The target was a GST C-terminal domain-containing protein from an insect of the Paraneoptera; the sequence used may cover only one domain.

Target sequence: MFSHVIAPYLVTVYGKHMQSLYPSEPREKAIVDQRLYFDVGTLYARIRAIAFPVLFLGETTVSEDKKKSLEEALDWVDLFLKDGSWVAGSNLTIADTAFYASITGLVATGYDIKKHSPIVSWLERCKKEMKGVEENEEGAKLFGNAVSSKLKPGEL

The site was a largely helical surface, mixing aromatic and aliphatic side chains with a few charged ones. The binder was a 124-residue nanobody.

Starting sequence: QVQLVESGGGLVQPGGSLRLSCAASGFTLSDYDMGWFRQDPGKEREFVAALFAIDGETAYADSVKGRFTISRDNAKNTLYLQMNNPKPEDTAVYYCARSDSRWFFFFSELVDYWGQGTQVTVSS

Structure prediction before any mutation:
Amino acid sequence: MFSHVIAPYLVTVYGKHMQSLYPSEPREKAIVDQRLYFDVGTLYARIRAIAFPVLFLGETTVSEDKKKSLEEALDWVDLFLKDGSWVAGSNLTIADTAFYASITGLVATGYDIKKHSPIVSWLERCKKEMKGVEENEEGAKLFGNAVSSKLKPGEL
Amino acid sequence: QVQLVESGGGLVQPGGSLRLSCAASGFTLSDYDMGWFRQDPGKEREFVAALFAIDGETAYADSVKGRFTISRDNAKNTLYLQMNNPKPEDTAVYYCARSDSRWFFFFSELVDYWGQGTQVTVSS
């Protein structure tokens, strides 16, 4: 069902909270599963494609192609949030936990997401309603500071 | 339950080699980001090497690049650190680490499970 990376991460983070975030209804579960695959294969993957060369390979700038690919992924997240809902529908699910981790890490690098109004509103909703936000913010801050310290100022 | 058990530490001469092992149980090692840290007495644990689950890529602290190699054997569920050409400053307790964070766990704050540690001493 999940990739090796997504399943272990979700079990650890989700296990600190309630199992009710993964619906049992088949149609709802299928949407959540699709969103989790989107995070691993598109959203997180494109953030990693930017961050890994900066963190480990000495790069200090980010190509325009990588920025465009990331913006495309964020546009798709905007669509998932169309009616001011959660990323997989009308209820908070483990998909929101996964997207929150990905997007807060990105924001901590200094990346400007202000034009993605649905994401900005959704981030505030997550802060109010999700468990584990404080632990996530610690990791996101460590990651974001490490990336931004190696980039030219204002690069993201 | 998750366990990480290091072995292979000991005394090594400068310019020699040593291989550390970390036997993992309670989880599939290849599903997680795994790493090695080390610690001098009275200091914080410092990052040595990581092996990332998503793509099998590796990363190293600058002080060990070109000398140490992280690897795994999935059939044995075991992580390795091959230490070639060790220097006296590599003397430390070495820890196997697993992370529950997606943020490239070269930060000790993001480690969710540690091994017990194994002493490596490089003679001066």

Numbering ran sequentially along each chain, not by an antibody scheme. All structures and outcomes below were computed predictions, not experimental measurements. Each step made one replacement in the baseline, meaning the best design up to that point.

## Step 1: D55G

Binder D55, in CDR2, formed a salt bridge with target R48. The verdict on D55G was reduced predicted binding, so the starting design remained the baseline.

Glycine made no steady contact, and in CDR3, W103 lost touch with target S102 and E109 with target L142. Removing the charge that complemented R48 was the likely cost.

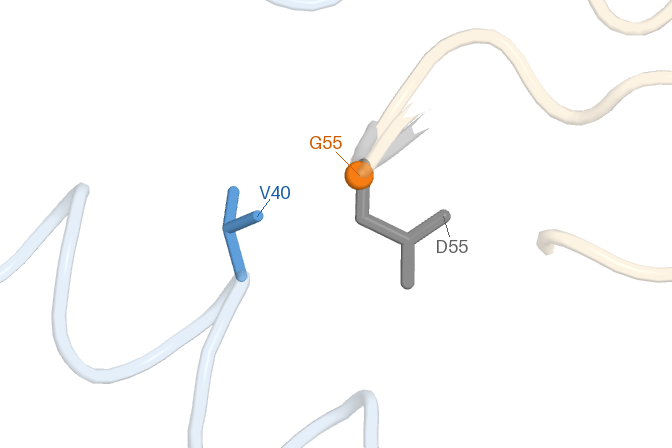
D55G near target V40, with the old binder laid onto the new pose, the old side chain gray, the new one orange and the target blue. Throughout, dashed lines are the polar contacts of just the one model drawn; the description keeps to bonds found in a majority of the models.

## Step 2: F104Y

In CDR3, F104 rested against target R48, F52, L55, F56 and F143. With F104Y made, the nanobody was predicted to bind about equally well, and the replacement was not kept.

Tyrosine hydrogen-bonded to R48 and still packed against R48 and F52, but left the other partners. The polar gain may have offset the hydrophobic loss.

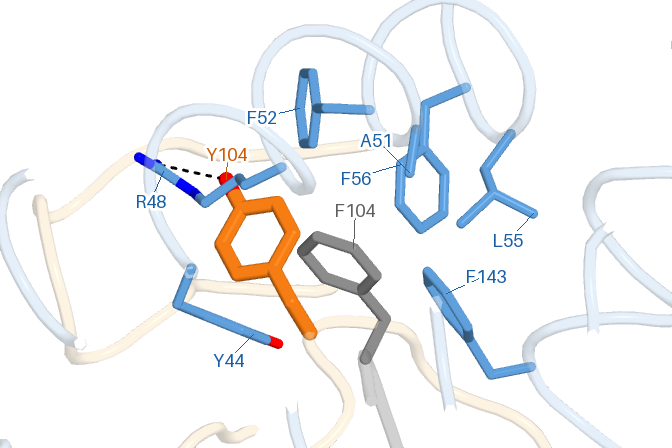
F104Y among target Y44, R48, A51, F52, L55, F56 and F143.

## Step 3: S101N

S101N enlarged a CDR3 serine that had no steady contact with the target. The takeaway was that predicted binding deteriorated sharply, and serine stayed.

The variant could not be placed reliably on the target, so contacts did not explain the loss. Possibly the short amide suited the loop's shape poorly.

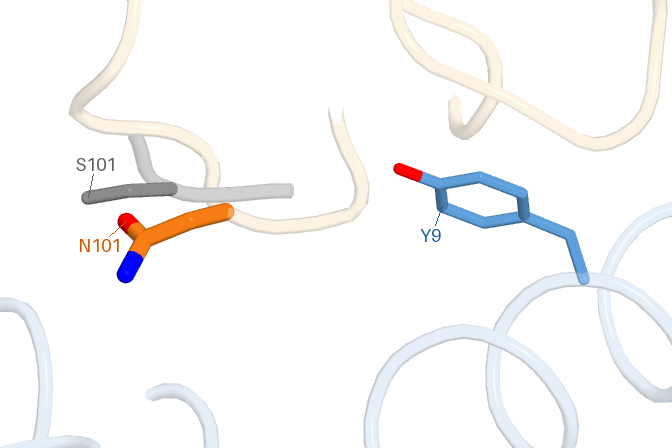
S101N beside target Y9.

## Step 4: S101R

S101R gave the same unengaged position a long, positively charged side chain. Assessed against the target, this variant showed a gain in predicted affinity and became the baseline.

R101 lay against target Y9 and hydrogen-bonded to the backbone of target E135. Binder D100 gained packing and a backbone hydrogen bond with Y9. Binder W103 gained target I47 but lost G139, and binder F104 left target R48. Arginine probably succeeded through reach, offering a hydrogen-bond donor where serine and asparagine were too short.

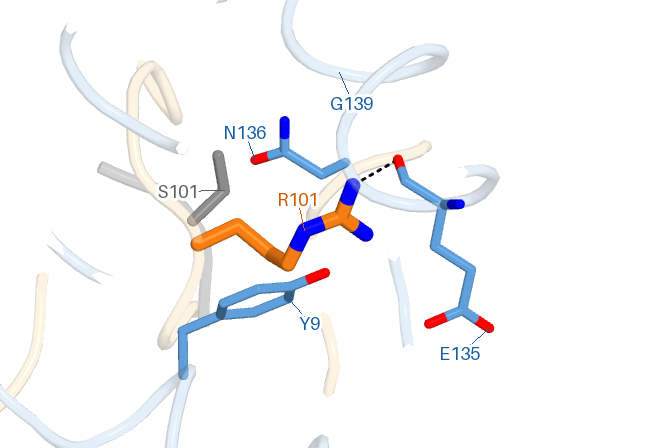
S101R with target Y9, E135, N136 and G139.

## Step 5: D31S

D31, in CDR1, leaned on target H4. For the D31S variant, computed affinity fell relative to the baseline, so aspartate was retained.

Serine only brushed target S3 and P8. Binder R101 gained a salt bridge with target E138, but binder I54 lost target R48, and binder W103 lost target I47 and its hydrogen bond to the backbone of target A101. This edge position may have influenced how the other loops sat.

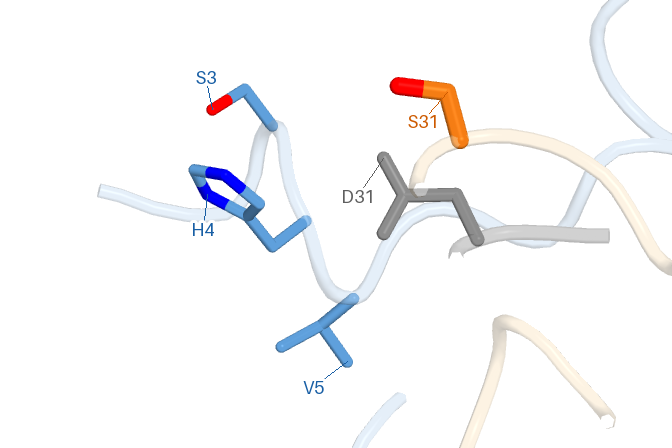
D31S beside target S3, H4 and V5.

## Step 6: D100F

In CDR3, D100 packed against target Y9, and their backbones shared a hydrogen bond. Set against the baseline, D100F was predicted to underperform it by a wide margin and was discarded.

No dependable binding arrangement emerged. Phenylalanine has the same backbone groups, but its bulky ring may have kept the loop from presenting them to Y9.

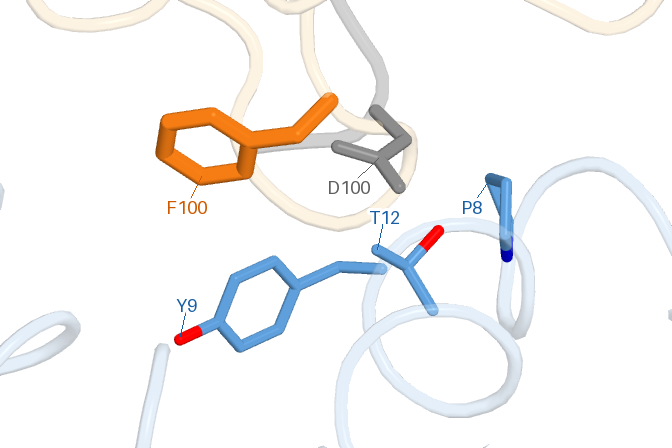
D100F laid onto the earlier design's pose, with target P8, Y9 and T12.

## Step 7: W103M

W103, in CDR3, nestled among target Y44, I47, S102, G105 and F143 and hydrogen-bonded to the backbone of target A101. The verdict on W103M was greatly reduced predicted binding, leaving the baseline unchanged.

Methionine touched only target G139, and the pose shifted. Binder F104 picked up target Y44, while binder R101, R102 and F106 lost contacts with target E135, A101 and L55, respectively. A flexible chain apparently could not stand in for the broad indole ring and its hydrogen-bond donor.

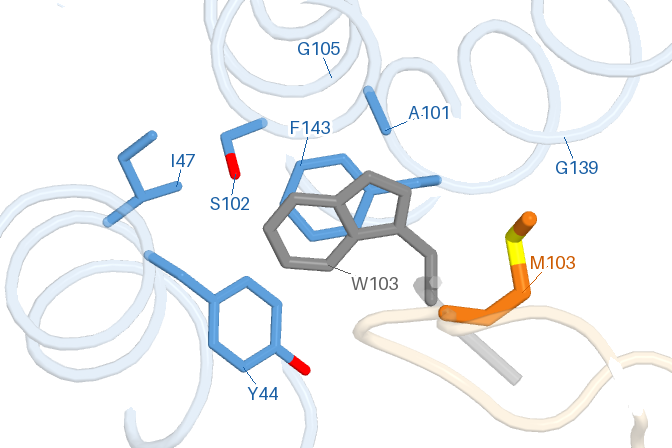
W103M among target Y44, I47, A101, S102, G105, G139 and F143.

## Step 8: W103G

W103G removed the same tryptophan side chain altogether. With this replacement made, the nanobody was expected to bind far worse, and tryptophan stayed.

The modelled complex was too uncertain to read. Together with the methionine result, this suggested that a large, flat group was needed to fill the space beside the target's small A101, S102 and G105.

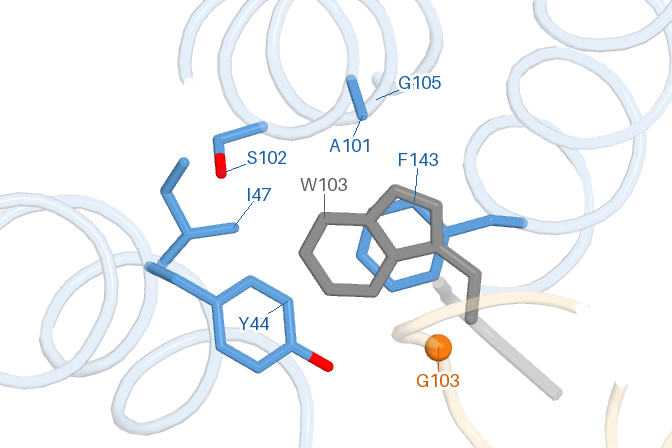
W103G with target Y44, I47, A101, S102, G105 and F143.

## Step 9: I54P

In CDR2, I54 contacted target V5, V40, Y44 and R48. The takeaway for I54P was a steep deterioration in predicted binding, and it was not carried forward.

No trustworthy pose was found. Proline restricts the backbone and lacks an amide hydrogen, so it may have distorted the loop while also removing isoleucine's branched hydrophobic surface.

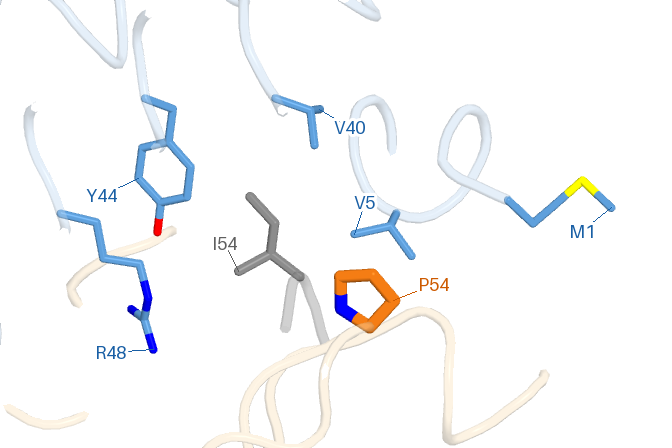
I54P laid onto the earlier design's pose, with target M1, V5, V40, Y44 and R48.

## Step 10: F105I

F105, in CDR3, lay against target L55 and F56. Variant F105I, assessed against the target, showed a loss in predicted affinity and was set aside.

Isoleucine found no lasting contact, and the binder shifted. Its I54 left target R48, R101 left target Y9, and W103 lost its hydrogen bond to target A101. Hydrophobicity alone seemed insufficient without the ring's reach and flat face.

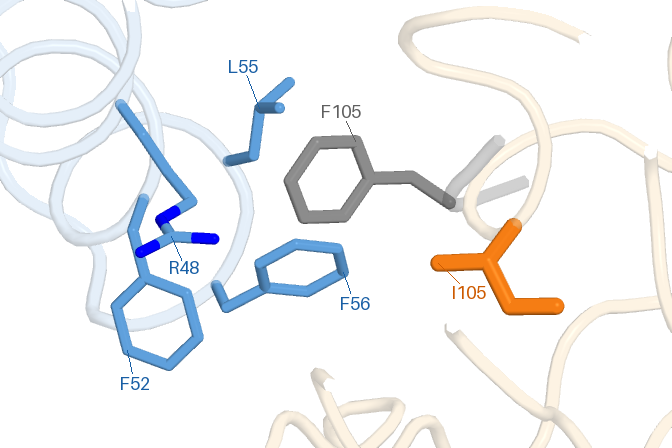
F105I near target R48, F52, L55 and F56.

## Step 11: E109Y

Further along CDR3, E109 touched target L142. For the E109Y variant, computed affinity fell far below that of the baseline, which stood.

The variant's position on the target was unresolved. Tyrosine might seem a natural partner for leucine, and the old contact did not explain so large a loss.

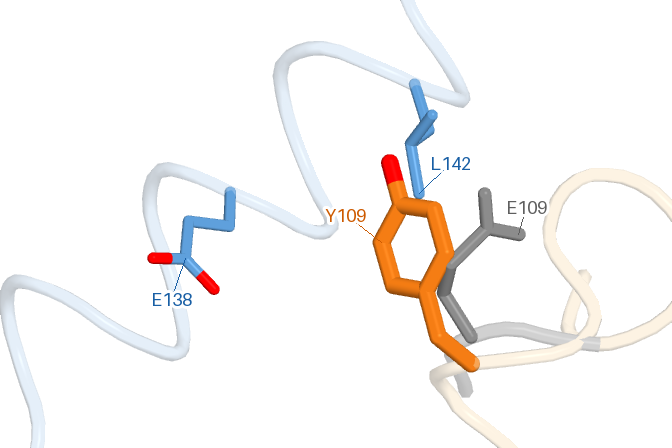
E109Y laid onto the earlier design's pose, with target E138 and L142.

## Step 12: A59V

In CDR2, A59 sat against target F52 and F56. Compared with the baseline, A59V was predicted to underperform it, so alanine remained.

Valine kept only F56. Binder R102 gained a hydrogen bond to the backbone of target A98, but binder I54 lost target Y44 and R48, and binder D100 stopped packing against target Y9. The added bulk probably nudged a closely fitted loop outward.

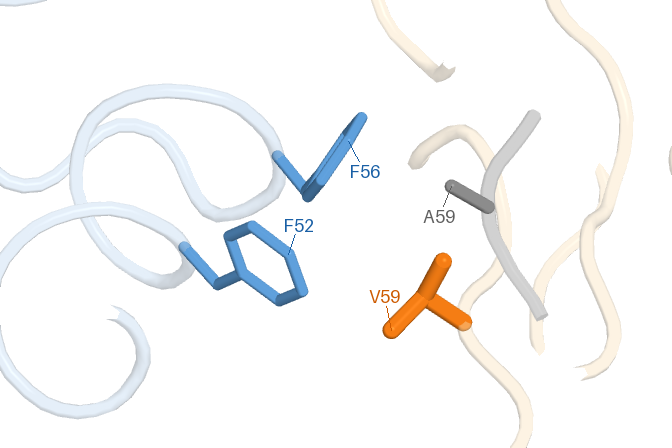
A59V beside target F52 and F56.

## Step 13: E57K

E57, also in CDR2, only grazed target R48 and F52. The verdict on the charge reversal E57K was improved predicted binding, and it joined S101R in the baseline.

Lysine packed against target F52, and binder R102 gained a hydrogen bond to the backbone of target A98, although binder D100 and R101 lost their contacts with target Y9. Lysine's long hydrocarbon stem and positive tip plausibly suited the aromatic ring. Charge pairing with R48 alone would have suggested the opposite result.

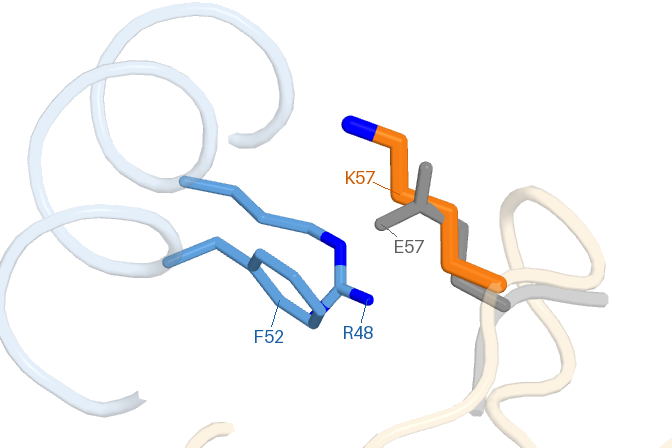
E57K beside target R48 and F52.

## Step 14: K57A

K57A trimmed the new lysine, which rested on target F52, to a methyl group. The takeaway was that predicted binding deteriorated, and lysine was kept.

Alanine still touched F52, and binder I54 gained target V5. Merely touching the ring or removing glutamate therefore seemed not to reproduce lysine's benefit; its length or charge probably mattered.

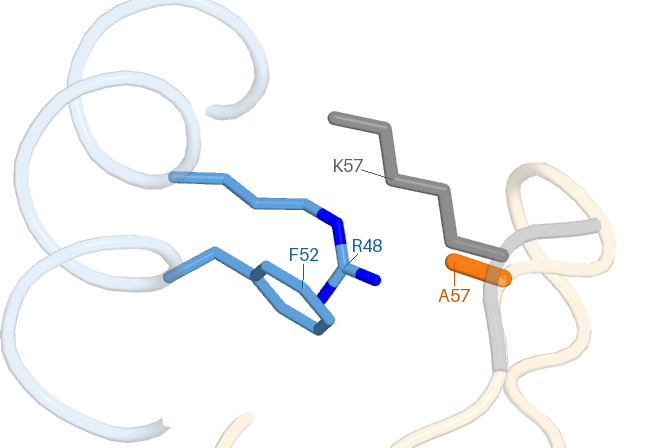
K57A beside target R48 and F52.

## Step 15: R101L

Binder R101 still hydrogen-bonded to the backbone of target E135. Variant R101L showed a large loss in modelled affinity for the target and was dropped.

Leucine made no steady contact, and binder I54 lost target V40. Alongside serine and asparagine, this suggested that the position favored length and hydrogen-bond donation together, as arginine provided.

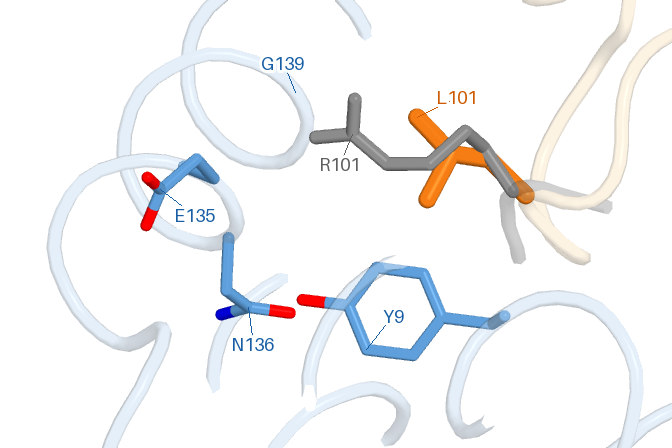
R101L with target Y9, E135, N136 and G139.

## Step 16: F105A

Binder F105 now packed against target L55, F56 and F143. For the F105A variant, predicted affinity fell relative to the baseline, so phenylalanine stayed.

Alanine did not engage the target, and binder W103 lost its hydrogen bond to target A101. Isoleucine had produced the same effects, suggesting that the ring both covered this hydrophobic patch and helped position W103.

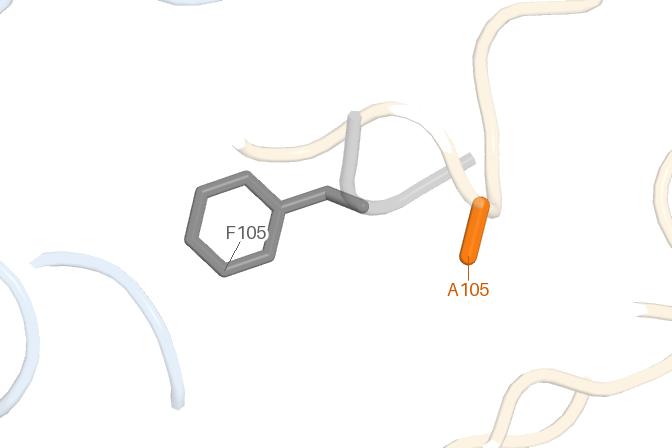
F105A with the old binder laid onto the new pose and no target residue near enough to draw.

## Step 17: R102F

In CDR3, R102 formed a salt bridge with target D39 and packed against target Y44 and A101. It also made a backbone hydrogen bond to Y44 and hydrogen-bonded to target S102 and the backbone of target A98. Set against the baseline, R102F was predicted to underperform it severely and was rejected.

No reliable pose remained. Phenylalanine offered bulk but neither charge nor side-chain hydrogen bonds, probably leaving this polar part of the site unsatisfied.

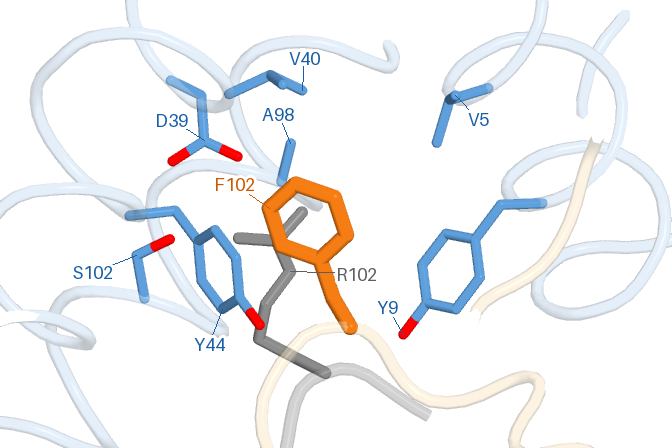
R102F among target V5, Y9, D39, V40, Y44, A98 and S102.

## The resulting design

The best design carried S101R and E57K. It was predicted to bind far better than the starting nanobody, and its interface was modelled with confidence.

Final sequence: QVQLVESGGGLVQPGGSLRLSCAASGFTLSDYDMGWFRQDPGKEREFVAALFAIDGKTAYADSVKGRFTISRDNAKNTLYLQMNNPKPEDTAVYYCARSDRRWFFFFSELVDYWGQGTQVTVSS

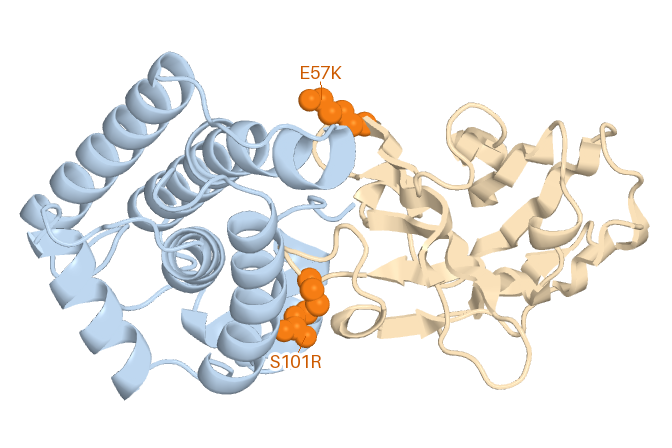
The final complex, with the target pale blue, the binder pale orange and the side chains changed by S101R and E57K as orange spheres.

The predictions favored a CDR3 that combined long polar side chains with aromatic rings: arginine at 101 to reach the backbone of target E135, arginine at 102 to pair with target D39, tryptophan at 103 among target Y44, I47 and F143, and phenylalanine at 105 against target L55 and F56. Binder F106, F107 and L110 extended the hydrophobic contact but were not tested, while position 104 accepted either phenylalanine or tyrosine.

In CDR2, they favored isoleucine at 54 against target V40 and Y44, aspartate at 55 opposite target R48, lysine at 57 on target F52, and a small alanine at 59. They disfavored shorter side chains at binder positions 57 and 101, loss of the rings at 103 and 105, loss of charge at 31, 55 and 102, proline at 54, added bulk at 59, and aromatic replacements for the acidic D100 and E109.